Biochemist: The target is an acyl carrier protein from Verrucomicrobiaceae: MAGFPRLRTDQPMPSASTPTPDRIRDLIDGQLIELSAGFGAEDDLFEAGLDSMAIMQLLLLIEENFGVEIPMGEVTRDNFHTTTAITRLVAEKQTA

The starting design is a nanobody: QVKLEESGGGSVQAGGSLRLSCAASGHTFSNVIMGWFRQVPGKEREGVARIIIGNGRTWYADSVRDRFTISQDNAKNTVYLQMNSLKLEDTAIYYCTLIRAIDNGIPNFYEVWGQGTQVTVSS

How does it sit?

Structural biologist: Every structure and outcome here is computed, not measured. Numbering is sequential along each chain, without an antibody scheme. The binder's CDR1 and CDR2 lie along the target's helical surface from Met53 to Glu64, with binder Arg50 forming salt bridges to target Glu63 and Glu69. In CDR3, Ile99, Pro107 and Phe109 cover a largely hydrophobic patch that includes target Phe46, Ile55, Met56, Met72 and Val75.

Biochemist: Binder Pro107 touches target Phe46, Ile55, Val75, Thr76 and Arg77. Is Pro107→Leu a downgrade?

Structural biologist: No, essentially a lateral move in the predictions. Leucine keeps those contacts except Val75, so another nonpolar side chain seems to serve. The starting design remains the working design.

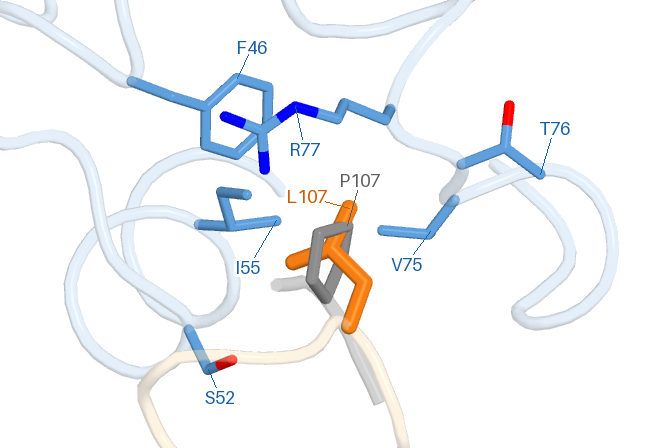
Pro107→Leu, old side chain gray and new orange, with target Phe46, Ser52, Ile55, Val75, Thr76 and Arg77 in blue. Dashes in these pictures mark polar contacts in a single prediction; some don't hold up in repeat predictions, and the text doesn't count them.

Biochemist: Weaker or stronger with Pro107→Thr, against that same patch?

Structural biologist: Neither, as modelled. Threonine holds target Phe46, Val75 and Thr76 but lets go of Ile55 and Arg77. Proline stays, though its ring appears dispensable.

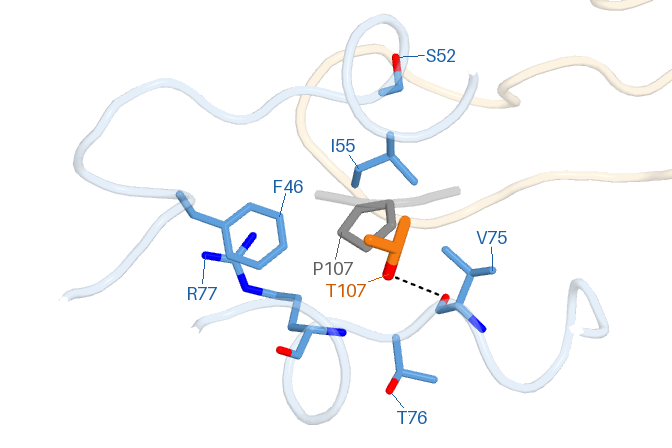
Pro107→Thr with target Phe46, Ser52, Ile55, Val75, Thr76 and Arg77.

Biochemist: CDR2's Arg57 only grazes target Gln31, Gln57 and Leu61. Is binding up, down or flat after Arg57→Tyr?

Structural biologist: Up, by prediction, and the mutation enters the working design. Tyrosine rests against target Gln57, Leu60 and Leu61, and its ring probably suits those leucines better than a charged group does. Elsewhere, binder Arg65 gains a salt bridge to target Glu64 and binder Asn104 a backbone hydrogen bond to target Ser52, while binder Arg50 loses its bridge to target Glu69.

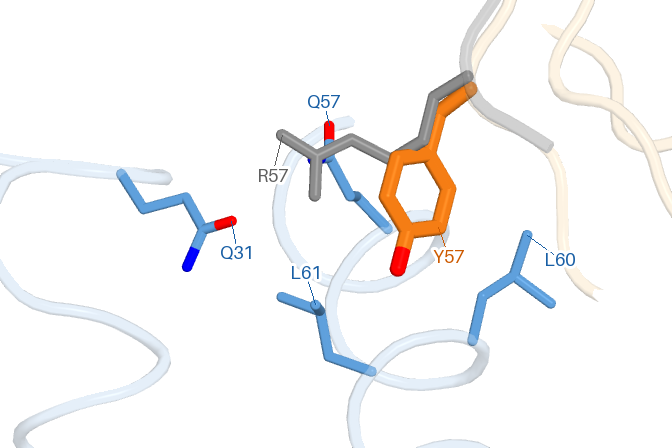
Arg57→Tyr with target Gln31, Gln57, Leu60 and Leu61.

Biochemist: CDR2's Ile52 now sits against target Met53, Gln57 and Leu60. Should Ile52→Trp count as a downgrade?

Structural biologist: Yes, a large predicted one. Tryptophan meets target Met56, Gln57 and Leu60, but its neighbours suffer: binder Asn55 and Tyr57 lose target Gln57, and binder Trp59 loses target Leu60. The bulky ring probably crowds them away.

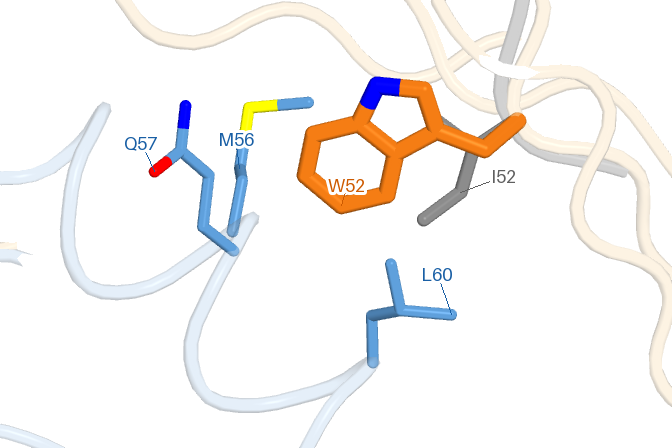
Ile52→Trp with target Met56, Gln57 and Leu60, the old binder laid onto the new pose.

Biochemist: CDR3's Glu111 leans on target Met72. Weaker or stronger with Glu111→Trp?

Structural biologist: Much weaker, as computed. The variant cannot be placed reliably on the target, so there are no contacts to explain why.

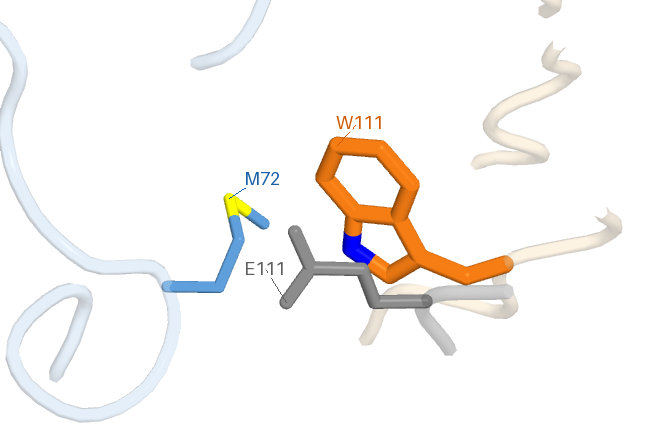
Glu111→Trp with target Met72.

Biochemist: CDR3's Phe109 touches target Ser52, Ile55, Met56, Met72 and Val75. Up, down or flat after Phe109→Met?

Structural biologist: Predicted binding is flat, so phenylalanine stays. Methionine keeps target Ser52, Ile55 and Met56 while giving up Met72 and Val75. A flexible hydrophobic chain apparently covers enough of the patch.

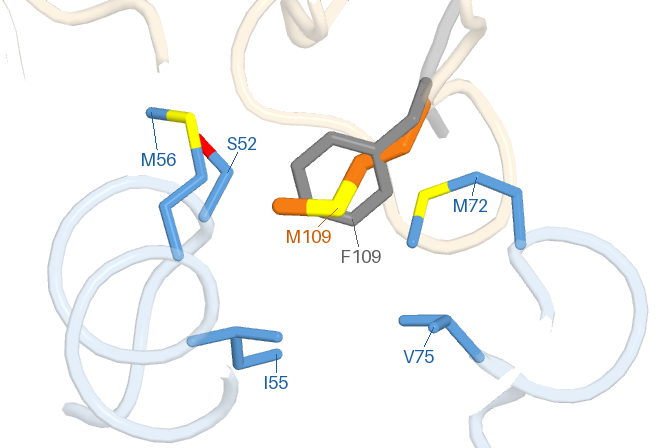
Phe109→Met with target Ser52, Ile55, Met56, Met72 and Val75.

Biochemist: Ile99, also in CDR3, rests on target Met72. Is Ile99→Asn a step down?

Structural biologist: Yes, a modelled step down. Asparagine still reaches Met72, but binder Glu111 no longer does, and binder Asn104 loses its backbone bond to target Ser52. A polar amide is probably a poor partner for methionine's greasy side chain.

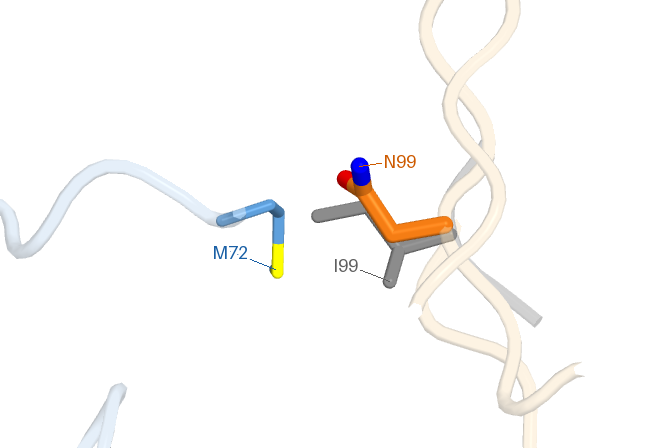
Ile99→Asn with target Met72.

Biochemist: Its neighbour Arg100 has no lasting contact with the target. Weaker or stronger with Arg100→Tyr?

Structural biologist: Stronger in the predictions, and it is carried forward. Tyrosine merely brushes target Met56, but binder Ile52 gains contact with that methionine, and binder Ile106 with target Arg77. The benefit may be indirect, through how CDR3 settles, even though binder Asn104 loses its backbone bond here too.

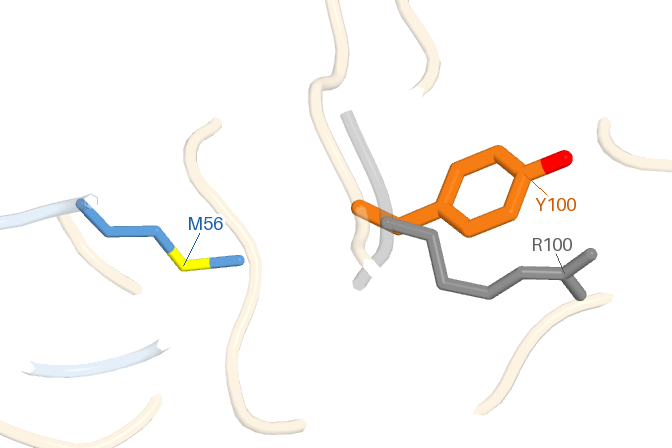
Arg100→Tyr with target Met56.

Biochemist: Back to binder Ile99, on target Met72. Up, down or flat after Ile99→Val?

Structural biologist: Flat, as modelled, and isoleucine stays. Valine keeps the Met72 contact, while binder Asp103 gains a hydrogen bond to target Ser52. Set beside asparagine, this suggests that nonpolar character matters more than exact size.

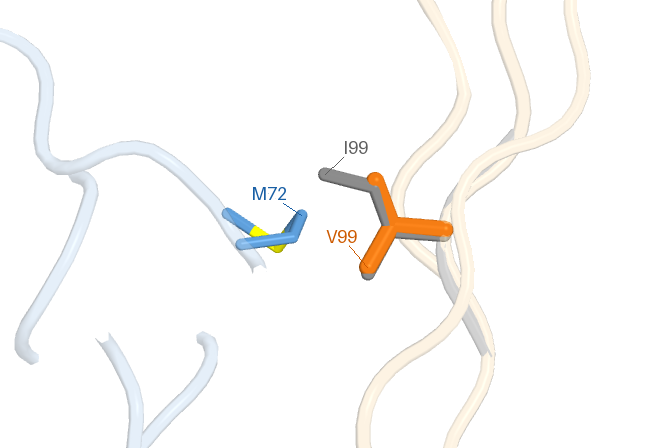
Ile99→Val with target Met72.

Biochemist: CDR2's Arg50 lies on target Leu60 and pairs with target Glu63. Is Arg50→Pro a downgrade?

Structural biologist: Yes, a severe one by prediction, with no trustworthy binding position. Proline cannot form the salt bridge and may also distort the strand it sits in.

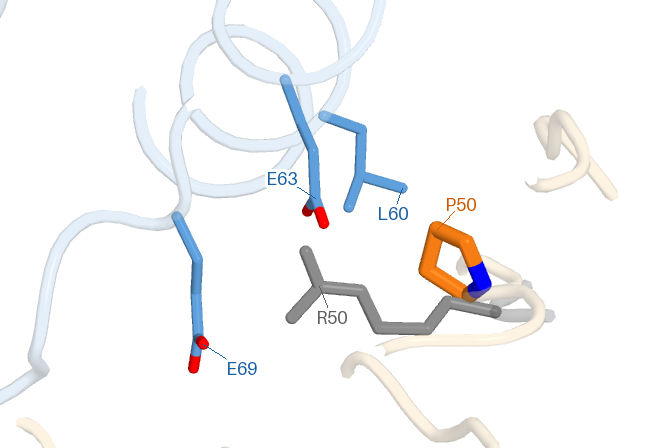
Arg50→Pro with target Leu60, Glu63 and Glu69, the variant laid onto the earlier design's pose.

Biochemist: CDR1's Ile33 contacts target Met56. Weaker or stronger with Ile33→Met?

Structural biologist: Stronger, as computed, and it joins the working design. Methionine lies against target Leu60 instead, and the binder shifts. Binder Arg65 loses its bridge to target Glu64, but binder Glu111 is no longer close to the like-charged target Glu69. Adaptable packing and reduced repulsion may both contribute.

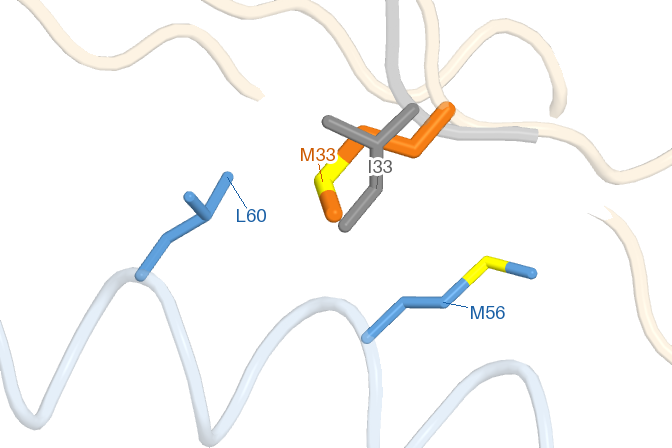
Ile33→Met with target Met56 and Leu60.

Biochemist: CDR2's Asn55 touches target Met53 and hydrogen-bonds to target Gln57. Up, down or flat after Asn55→Tyr?

Structural biologist: Predicted binding goes down. Tyrosine leans on Gln57 but forfeits both the hydrogen bond and the Met53 contact. The small amide likely offers a polar fit that the ring cannot reproduce.

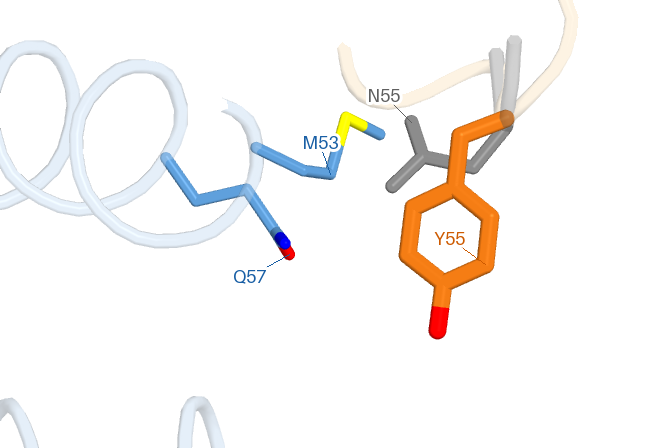
Asn55→Tyr with target Met53 and Gln57, the old binder laid onto the new pose.

Biochemist: With Met33 in the binder, its Ile99 still touches target Met72. Is Ile99→Val a downgrade in this setting?

Structural biologist: No, again a lateral move in the predictions, and it is not adopted. Valine retains Met72, so isoleucine's extra carbon seems to add little.

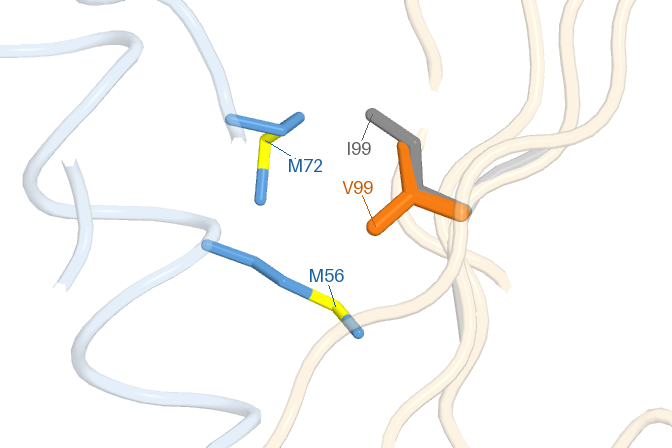
Ile99→Val with target Met56 and Met72.

Biochemist: Binder Ile52 now nestles among target Met53, Met56, Gln57 and Leu60. Weaker or stronger with Ile52→Leu?

Structural biologist: Neither, as modelled, so isoleucine remains. Leucine keeps all but Leu60, and binder Glu111 slips off target Met72. The site appears to accept a same-sized aliphatic chain far more readily than tryptophan.

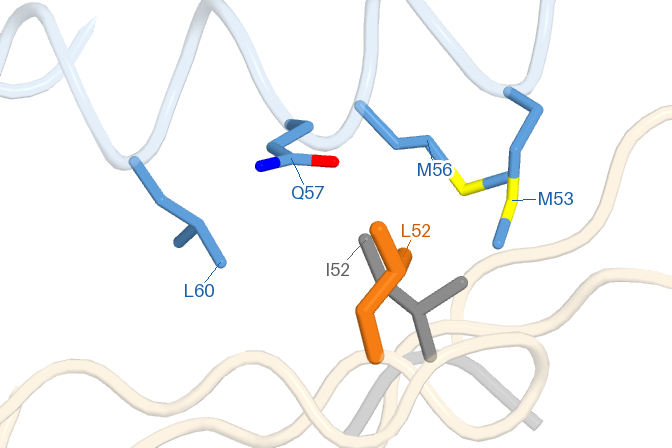
Ile52→Leu with target Met53, Met56, Gln57 and Leu60.

Biochemist: CDR2's Gly54 hardly reaches target Met53. Up, down or flat after Gly54→Arg?

Structural biologist: Flat by prediction, and glycine stays. Arginine does lie against Met53, but the added contact may be too peripheral to matter.

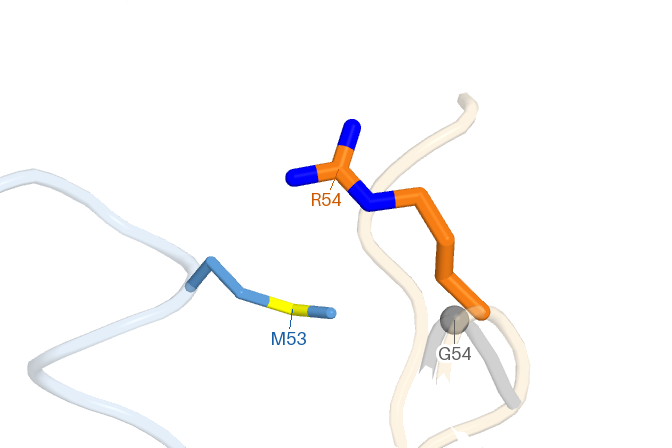
Gly54→Arg with target Met53.

Biochemist: Binder Arg50 still holds target Leu60 and Glu63. Should Arg50→Val count as a downgrade?

Structural biologist: Yes, a large computed one. The binder sits differently, with valine against target Met72. Since valine and proline both fare badly, losing arginine's reach and its pairing with Glu63 is a plausible common cause.

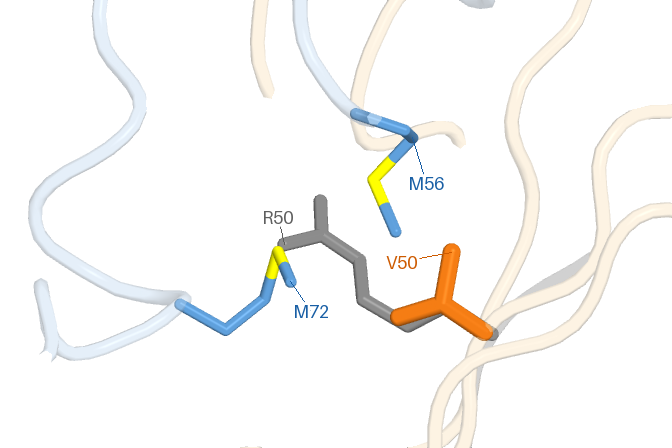
Arg50→Val with target Met56 and Met72, the old binder laid onto the new pose.

Biochemist: Binder Phe109 still spans target Ser52, Ile55, Met56, Met72 and Val75. Weaker or stronger with Phe109→Pro?

Structural biologist: Weaker, in the predictions. Proline keeps only Met72 and Val75, the very contacts methionine shed harmlessly. That points to target Ser52, Ile55 and Met56 as the more important side, although proline may also constrain the loop.

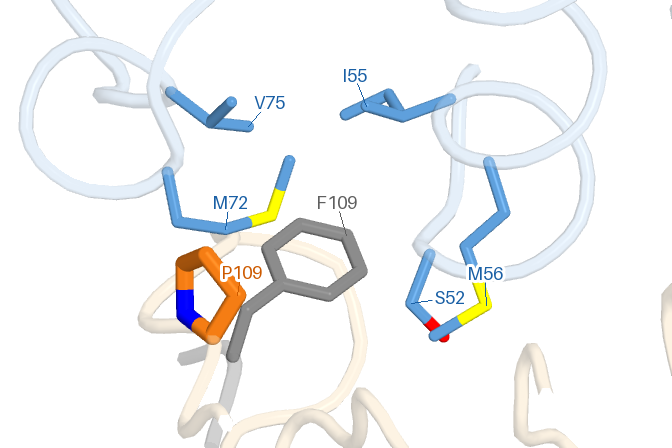
Phe109→Pro with target Ser52, Ile55, Met56, Met72 and Val75.

Biochemist: CDR3's Gly105 makes no consistent target contact. Up, down or flat after Gly105→Gln?

Structural biologist: Flat, as modelled, so it is not kept. Glutamine skims target Phe46, and binder Asn104 regains its backbone bond to target Ser52. That bond comes and goes without tracking the outcomes, so it is probably not decisive.

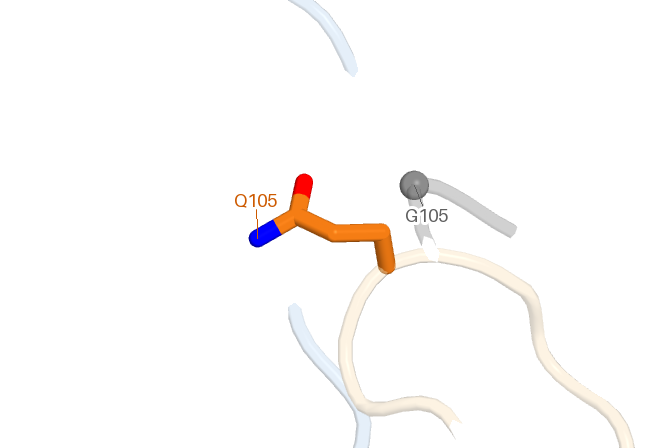
Gly105→Gln, with no target residue near enough to draw.

Biochemist: Which design comes out best overall?

Structural biologist: The one carrying Ile33→Met + Arg57→Tyr + Arg100→Tyr. It is predicted to bind far better than the start, with a confidently modelled interface.

Its sequence is: QVKLEESGGGSVQAGGSLRLSCAASGHTFSNVMMGWFRQVPGKEREGVARIIIGNGYTWYADSVRDRFTISQDNAKNTVYLQMNSLKLEDTAIYYCTLIYAIDNGIPNFYEVWGQGTQVTVSS

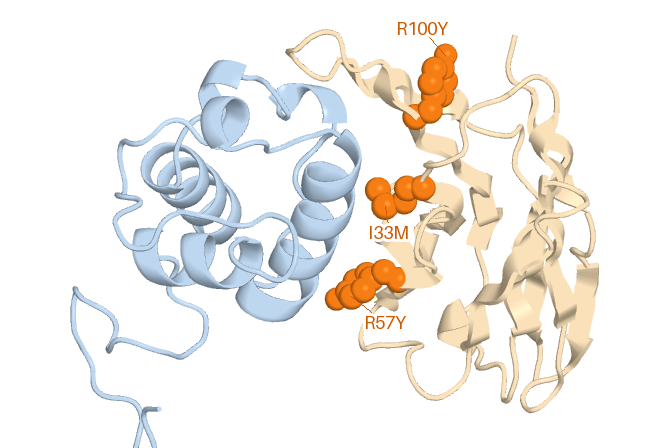
The final complex, target pale blue and binder pale orange, with the side chains changed by Ile33→Met + Arg57→Tyr + Arg100→Tyr as orange spheres.

Biochemist: So what does this target want from a binder?

Structural biologist: The predictions favor hydrophobic coverage with well-placed polar partners. In CDR2, that means Arg50 pairing with target Glu63, a medium aliphatic chain at 52, and Asn55 hydrogen-bonding to target Gln57. The binder's aromatic Tyr57 and Trp59 cover target Leu60, and in the final design Tyr57 also hydrogen-bonds to target Glu64. CDR1's Met33 meets the same leucine.

In CDR3, they favor isoleucine or valine at 99 against target Met72, phenylalanine or methionine at 109 reaching target Ser52, Ile55 and Met56, and tyrosine over arginine at 100. Binder positions 54, 105 and 107 tolerate the mutations tried, without gain. The binder changes they disfavor are proline or valine at 50, tryptophan at 52 or 111, tyrosine at 55, asparagine at 99 and proline at 109.